Q: The target is a STAS domain-containing protein: MPSIATMAETLCALPLDGEIVLDVSALAAPDLSVVQLIHSLRSEATAQGGDVRLSAPAGEALTALLHRGGFTDAMTPDDNAFWFHGVPLQ

The starting binder is a nanobody: EVQLVESGGGLVQPGRSLTLSCAASGFDFIKYEMGWYRQAPGKQRELVAAIGGGSIEYADSVKGRFTISRDNAKNSIYLQMNSLRPEDTALYYCAATIRVPISVSYWGQGTQVTVSS

Predicted structure:
């Protein structure tokens, strides 16, 4: 797996001013740096006038990671739509 | 600005052929896997054909009838659709995907193919 710095460099070089679909299913063991990278990507895309979506709702490992990182404590409707495609957390 | 512009759709009779084209710009074309997807009314979008990484993949429903090809010099992909059937009626989309290992995809607006008597 490439380093987080390598992924960040590659993703930041992509054009982000359109509709971007991310598929994270190939990440076997994501960590908090990946969550932070995706958050930064969402912010940068918004700044360029684009939008970023996930191809599928966050899987079990990523959901657990979001809980551990505190991202689910005060999740906005926009964050829920992004990470879980609008499905309420149980 | 990323652009994927599909063309070549239309109304054709069953058994006839169409060639779809997708012209790409705004990204490093060689680095992307390219594909054709389709969505019929009331159905989910499905893969039709993909080309990249030294391999080609087709949906079972189109194998032997459709051929995807890629011209890196023209930043374009094509879909030759032979022996068209009414069930091939759909909006056909071009997509570009890059894997890092997170996959990032860009989509065109689609071109309509209608197969009807």
């Amino acid at each position: 797996m490439p380093s987080i710095a390598t992924m960040a460099e590659t993703l930041c070089a992509l054009p982000l001013d359109g509709e971007i679909v991310l598929d994270v299913s190939a990440l076997a063991a994501p960590d908090l740096s990946v969550v932070q990278l995706i958050h930064s990507l969402r912010s940068e895309a918004t700044a360029q006038g684009g939008d970023v979506r996930l191809s599928a709702p966050a899987g079990e490992a990523l959901t657990a990671l979001l809980h551990r990182g505190g991202f689910t404590d005060a999740m906005t409707p926009d964050d829920n739509a992004f990470w879980f495609h609008g499905v309420p957390l149980q | 600005e990323v652009q994927l512009v599909e063309s070549g759709g239309g109304l054709v009779q069953p058994g006839r052929s169409l060639t779809l084209s997708c012209a790409a710009s705004g990204f490093d074309f060689i680095k992307y896997e390219m594909g054709w997807y389709r969505q019929a009314p009331g159905k989910q979008r499905e893969l039709v054909a993909a080309i990249g990484g030294g391999s080609i993949e087709y949906a079972d429903s189109v194998k032997g009838r459709f051929t995807i090809s890629r011209d890196n010099a023209k930043n374009s992909i094509y879909l030759q659709m032979n022996s068209l059937r009414p069930e091939d009626t759909a909006l056909y989309y071009c997509a570009a995907t890059i894997r890092v290992p997170i996959s990032v995809s860009y989509w065109g607006q689609g071109t309509q193919v209608t197969v009807s008597s």

How does it sit on the target?

A: Structures and binding outcomes here are all computed predictions, not measurements. Numbering is sequential along each chain, with no antibody scheme.

The nanobody's CDR3 loop lies along a target strand, with S103 and S105 making backbone hydrogen bonds to target D23 and V21. Binder I98, V100, P101, I102 and V104 cover a largely hydrophobic surface that includes target M7, L11, L14 and L22. Binder Y106 hydrogen-bonds to the backbone of target P15, while framework V2 and W107 rest against target P15 and V21, respectively.

Q: Is binding preserved, improved or reduced following the replacement V100W?

A: Reduced, in the prediction. Binder V100 sits against target helix residues T10 and L11. Tryptophan may be too bulky there, though it yields no reliable bound structure to inspect. Valine stays.

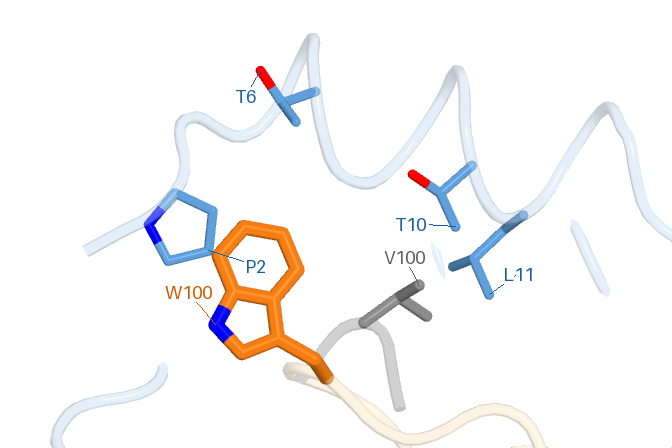
V100W near target P2, T6, T10 and L11, with the old side chain gray, the new one orange and target residues blue. Throughout, dashed lines are the polar contacts of just the one model drawn; only those that persist from model to model count as bonds in the text.

Q: How do I98W and S105M together change affinity?

A: They probably lower it. Binder I98 touches target L14 and S105 pairs with target V21, but the variant cannot be placed with confidence. Neither replacement can be blamed alone, and neither is kept.

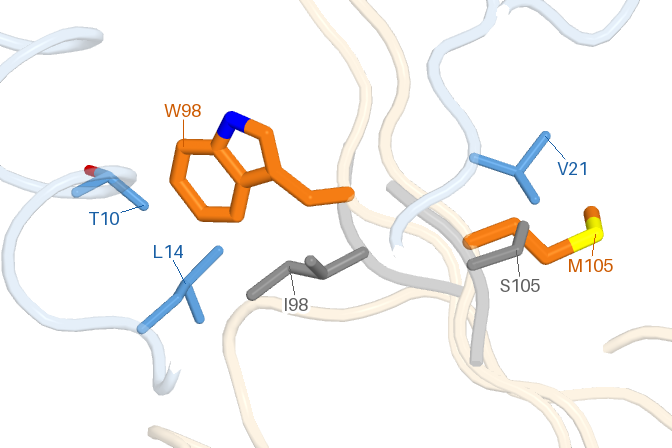
I98W and S105M beside target T10, L14 and V21.

Q: True or false: S105Y strengthens binding.

A: True, predicted binding improves greatly, making this the best design so far. Tyrosine keeps the backbone bond to target V21 and adds packing against target D23, plausibly because its ring covers strand surface that serine cannot reach. Elsewhere, binder V100 trades target L11 for M7, and I102 gains target I38.

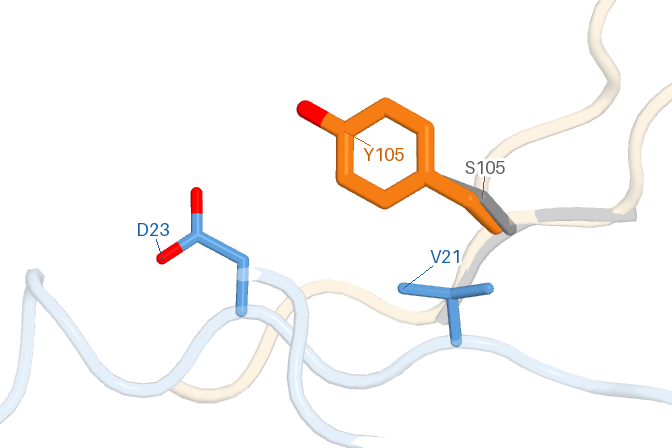
S105Y beside target V21 and D23.

Q: With Y105 in place, would V104I be a step backward?

A: Yes, modelled binding worsens. Binder V104 nestles among target L14, I20 and L22; isoleucine reaches L11 but loses I20. That suggests a hydrophobic site where even an extra methyl group disturbs the fit. Valine stays.

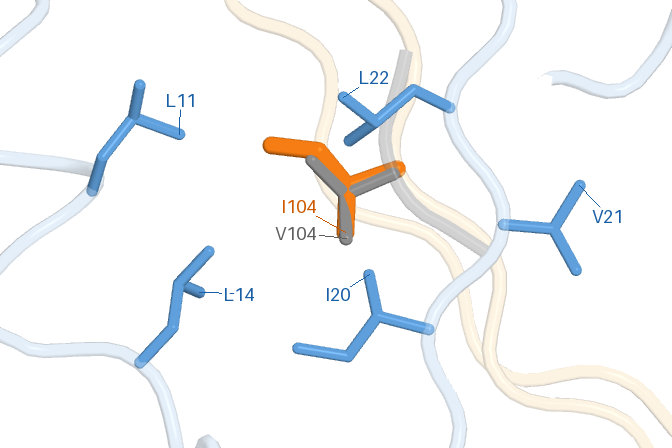
V104I among target L11, L14, I20 and L22.

Q: Would pairing V104I with Y105T help or hurt?

A: It is predicted to hurt badly, leaving no trustworthy bound arrangement, so the pair is dropped. The setback exceeds that of V104I alone, perhaps because threonine cannot replace the ring lying against target D23.

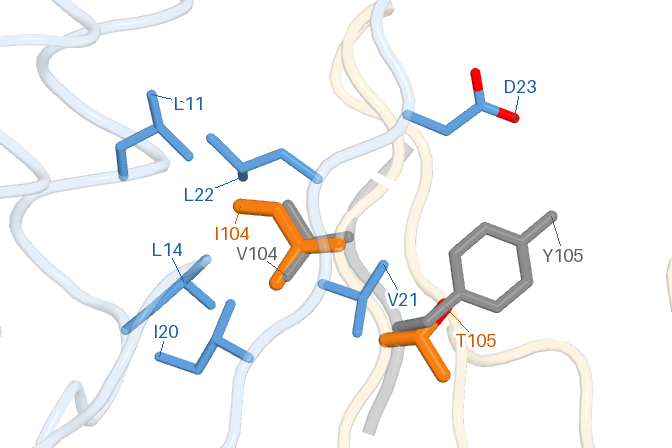
V104I and Y105T near target L14, I20, V21, L22 and D23.

Q: How's binding affected by S103F with V104L?

A: Very negatively, as computed, and neither is kept. Binder F103 retains the backbone bond to target D23, but L104 loses target L14. Binder I102 also loses target M7 and I38, while V100 shifts from target M7 to L11. The larger side chains may unseat the loop, though their shares are unclear.

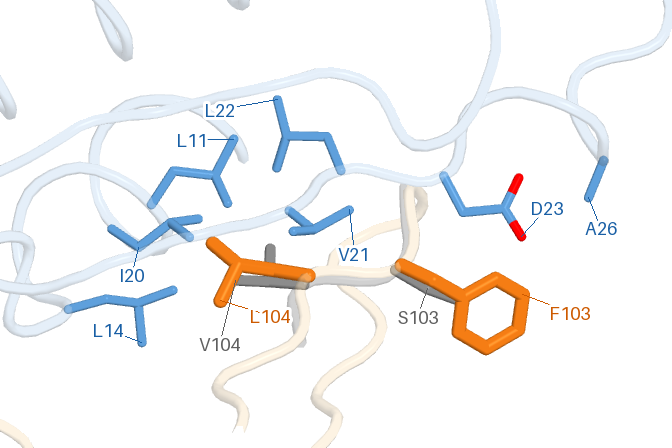
S103F and V104L near target L14, I20, L22 and D23.

Q: Is binding preserved, improved or reduced following F27I and Y105D?

A: Sharply reduced in the prediction, with no dependable structure; both are discarded. Binder F27, in CDR1, only grazes target P15. Aspartate at 105 would remove the ring and put negative charge near target D23, a possible repulsion that this step does not isolate.

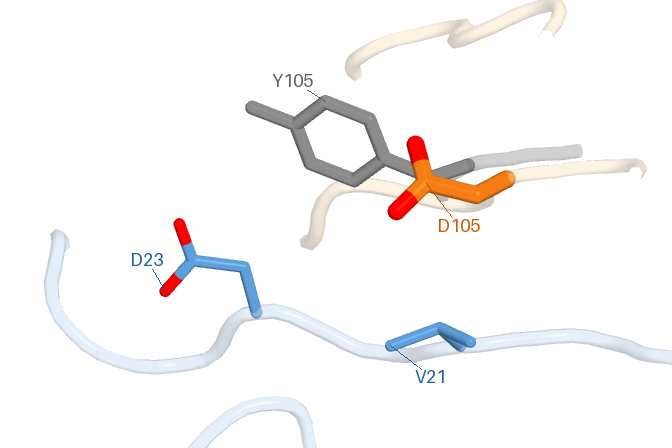
Y105D beside target V21 and D23.

Q: How does S103F with V104W change affinity?

A: It probably lowers it a great deal, so both are set aside. The new contacts are uncertain. Tryptophan may overfill valine's place among target L14, I20 and L22, but phenylalanine beside target D23 could also contribute.

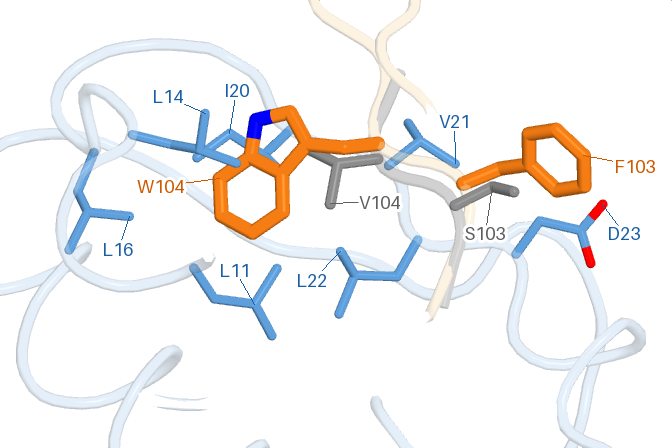
S103F and V104W near target L14, I20, L22 and D23.

Q: True or false: F27M strengthens binding.

A: True, modelled binding improves, and M27 joins Y105 in the best design so far. Phenylalanine brushes target P15, whereas methionine has no consistent contact with the target, so the contacts do not explain the gain.

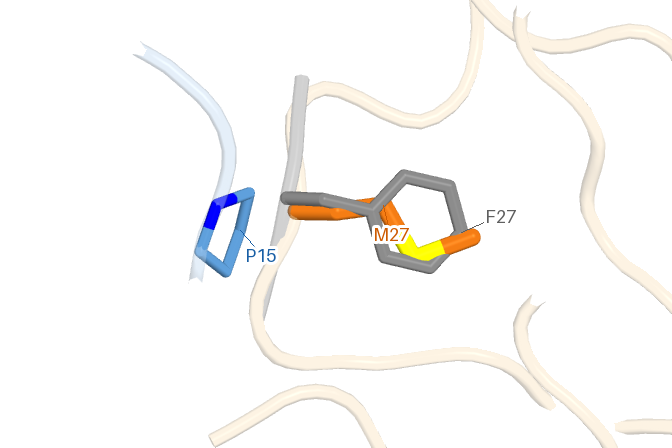
F27M near target P15.

Q: Would S103F with Y105L set this design back?

A: Yes, predicted binding worsens greatly, and the pair is dropped. These positions normally bond to the backbone of target D23 and V21, but no convincing complex emerges. Every variant carrying F103 has fared poorly, though always alongside another replacement.

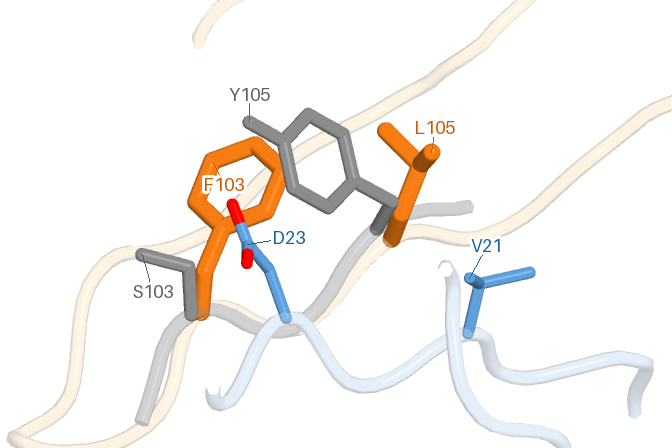
S103F and Y105L along target V21 and D23.

Q: Would S103N alone help or hurt?

A: Hurt, by the prediction. The backbone bond to target D23 survives, but binder V100 loses target M7 and V104 loses target I20. Asparagine seems to disturb its neighbours' packing, and it is not kept.

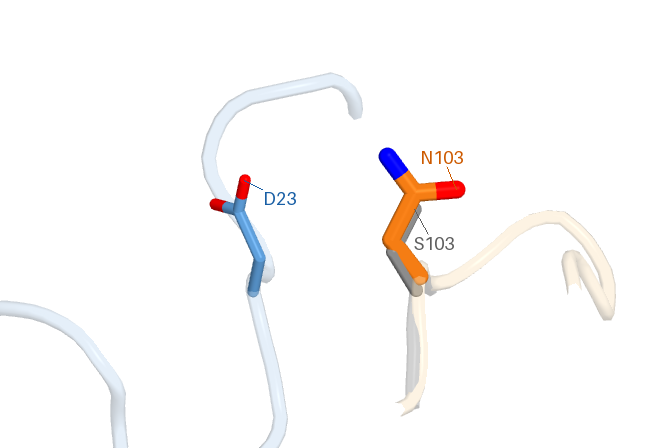
S103N beside target D23.

Q: How's binding affected by P101S with S103T?

A: Positively, as modelled, and both enter the best design so far. Binder S101 keeps proline's contact with target P2 but gives up M7, while T103 maintains the backbone bond to target D23. The contacts offer no clear explanation. Threonine's preference for extended strands or serine's flexibility might help, but neither earns separate credit.

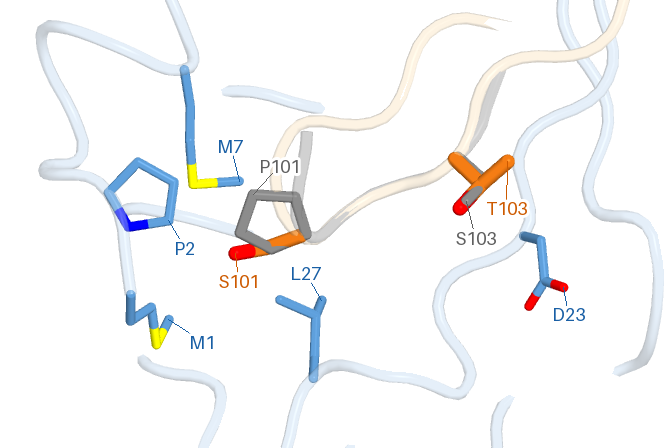
P101S and S103T near target P2, M7 and D23.

Q: Does Y105T alone preserve, improve or reduce binding?

A: It greatly reduces predicted binding, so tyrosine stays. No reliable placement remains. Threonine could in principle make the same backbone bond to target V21, which suggests that tyrosine's side chain against target D23 matters.

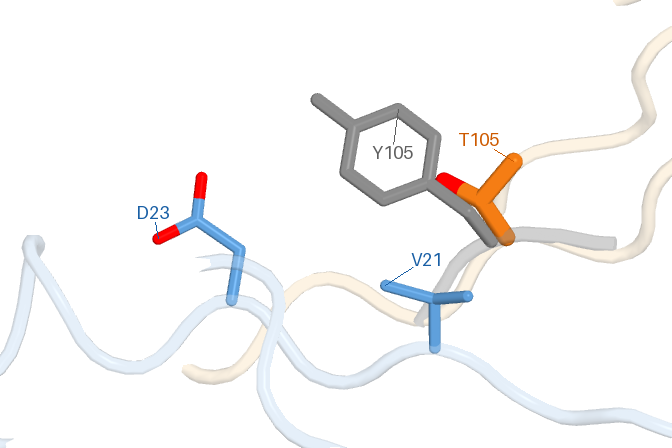
Y105T beside target V21 and D23.

Q: How do S101I and T103S change affinity?

A: They probably lower it, and neither is kept. Binder I101 touches target A26 and L27 as well as P2, and S103 still bonds to target D23. Binder I102 gains target L11, while V100 loses target M7. Added hydrophobic contact evidently need not mean a better overall fit.

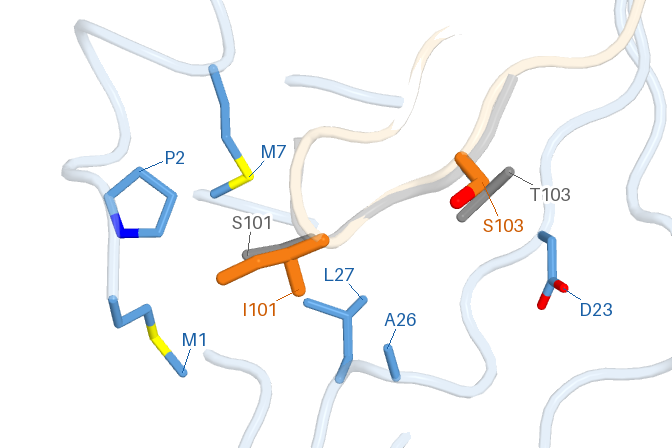
S101I and T103S near target P2, D23, A26 and L27.

Q: True or false: Y105S strengthens binding.

A: False; computed binding gets much weaker. Serine holds the backbone bond to target V21 but loses the packing on D23, and binder E1 leaves target G18. New packing of binder T103 on target D23 and Y106 on target P15 apparently cannot compensate. Tyrosine stays.

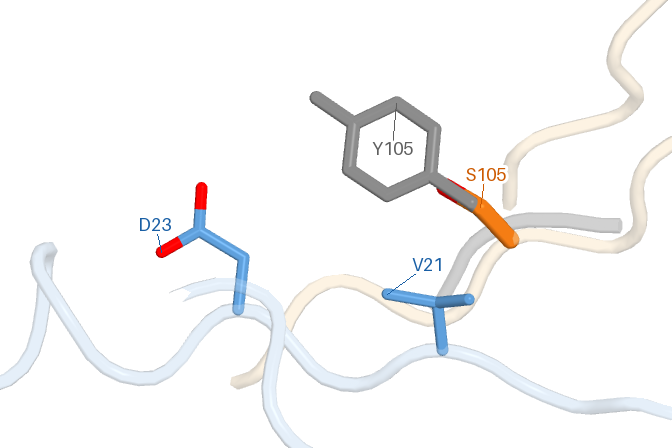
Y105S beside target V21 and D23.

Q: Would I102M be a step backward?

A: No, the prediction is more like standing still. Methionine keeps target L22, V24 and I38, exchanging M7 and L27 for L11. This hydrophobic patch seems to accept different shapes, but isoleucine is retained.

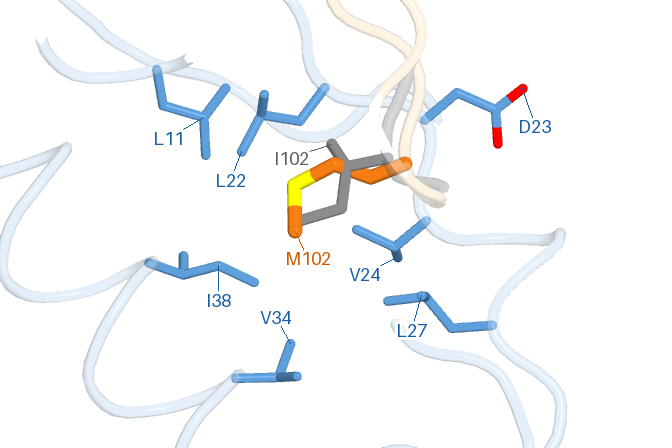
I102M among target L11, L22, V24, L27 and I38.

Q: Would I98V with I102F help or hurt?

A: Neither, really, as modelled, so they are not carried forward. Binder V98 rests on target L14, which isoleucine only skims. Binder F102 keeps target L22, V24 and I38, losing M7 and L27 but reaching V34. That fits a tolerant patch, although the replacements could offset each other.

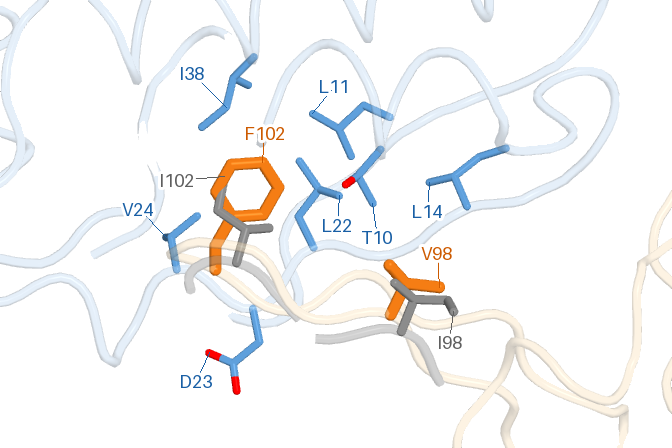
I98V and I102F near target L14, L22, V24, V34 and I38.

Q: Which design ranks best overall?

A: The one carrying F27M, P101S, S103T and S105Y. It has a confidently modelled interface and is predicted to bind far better than the start: EVQLVESGGGLVQPGRSLTLSCAASGMDFIKYEMGWYRQAPGKQRELVAAIGGGSIEYADSVKGRFTISRDNAKNSIYLQMNSLRPEDTALYYCAATIRVSITVYYWGQGTQVTVSS

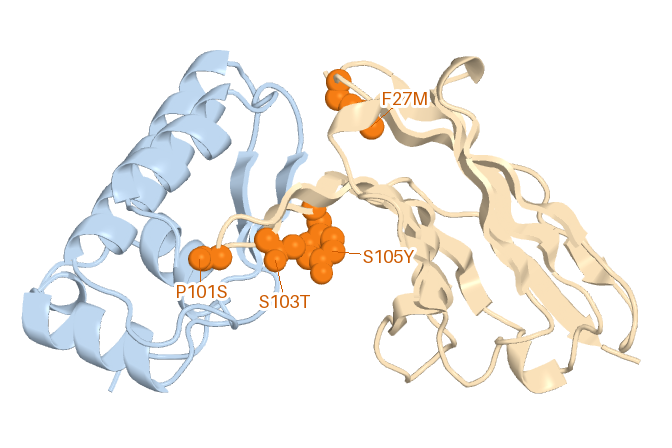
The final complex, with the target pale blue, the binder pale orange and the F27M, P101S, S103T and S105Y side chains as orange spheres.

Q: What does this target want from a binder?

A: The predictions favor a CDR3 whose backbone at 103 and 105 pairs with target D23 and V21, with tyrosine at 105 as the clearest side-chain preference. They favor compact valines at binder 100 and 104, and a hydrophobic residue at 102, where there is more latitude in shape. Binder S101 and T103 do well as a pair, and M27 helps for reasons the contacts leave open. Binder E1, V2, Y106 and W107 complete the interface along the target stretch from P15 to V21.

The predictions argue against enlarging binder 100 or 104, putting asparagine or possibly phenylalanine at 103, and above all trading Y105 for a small polar side chain.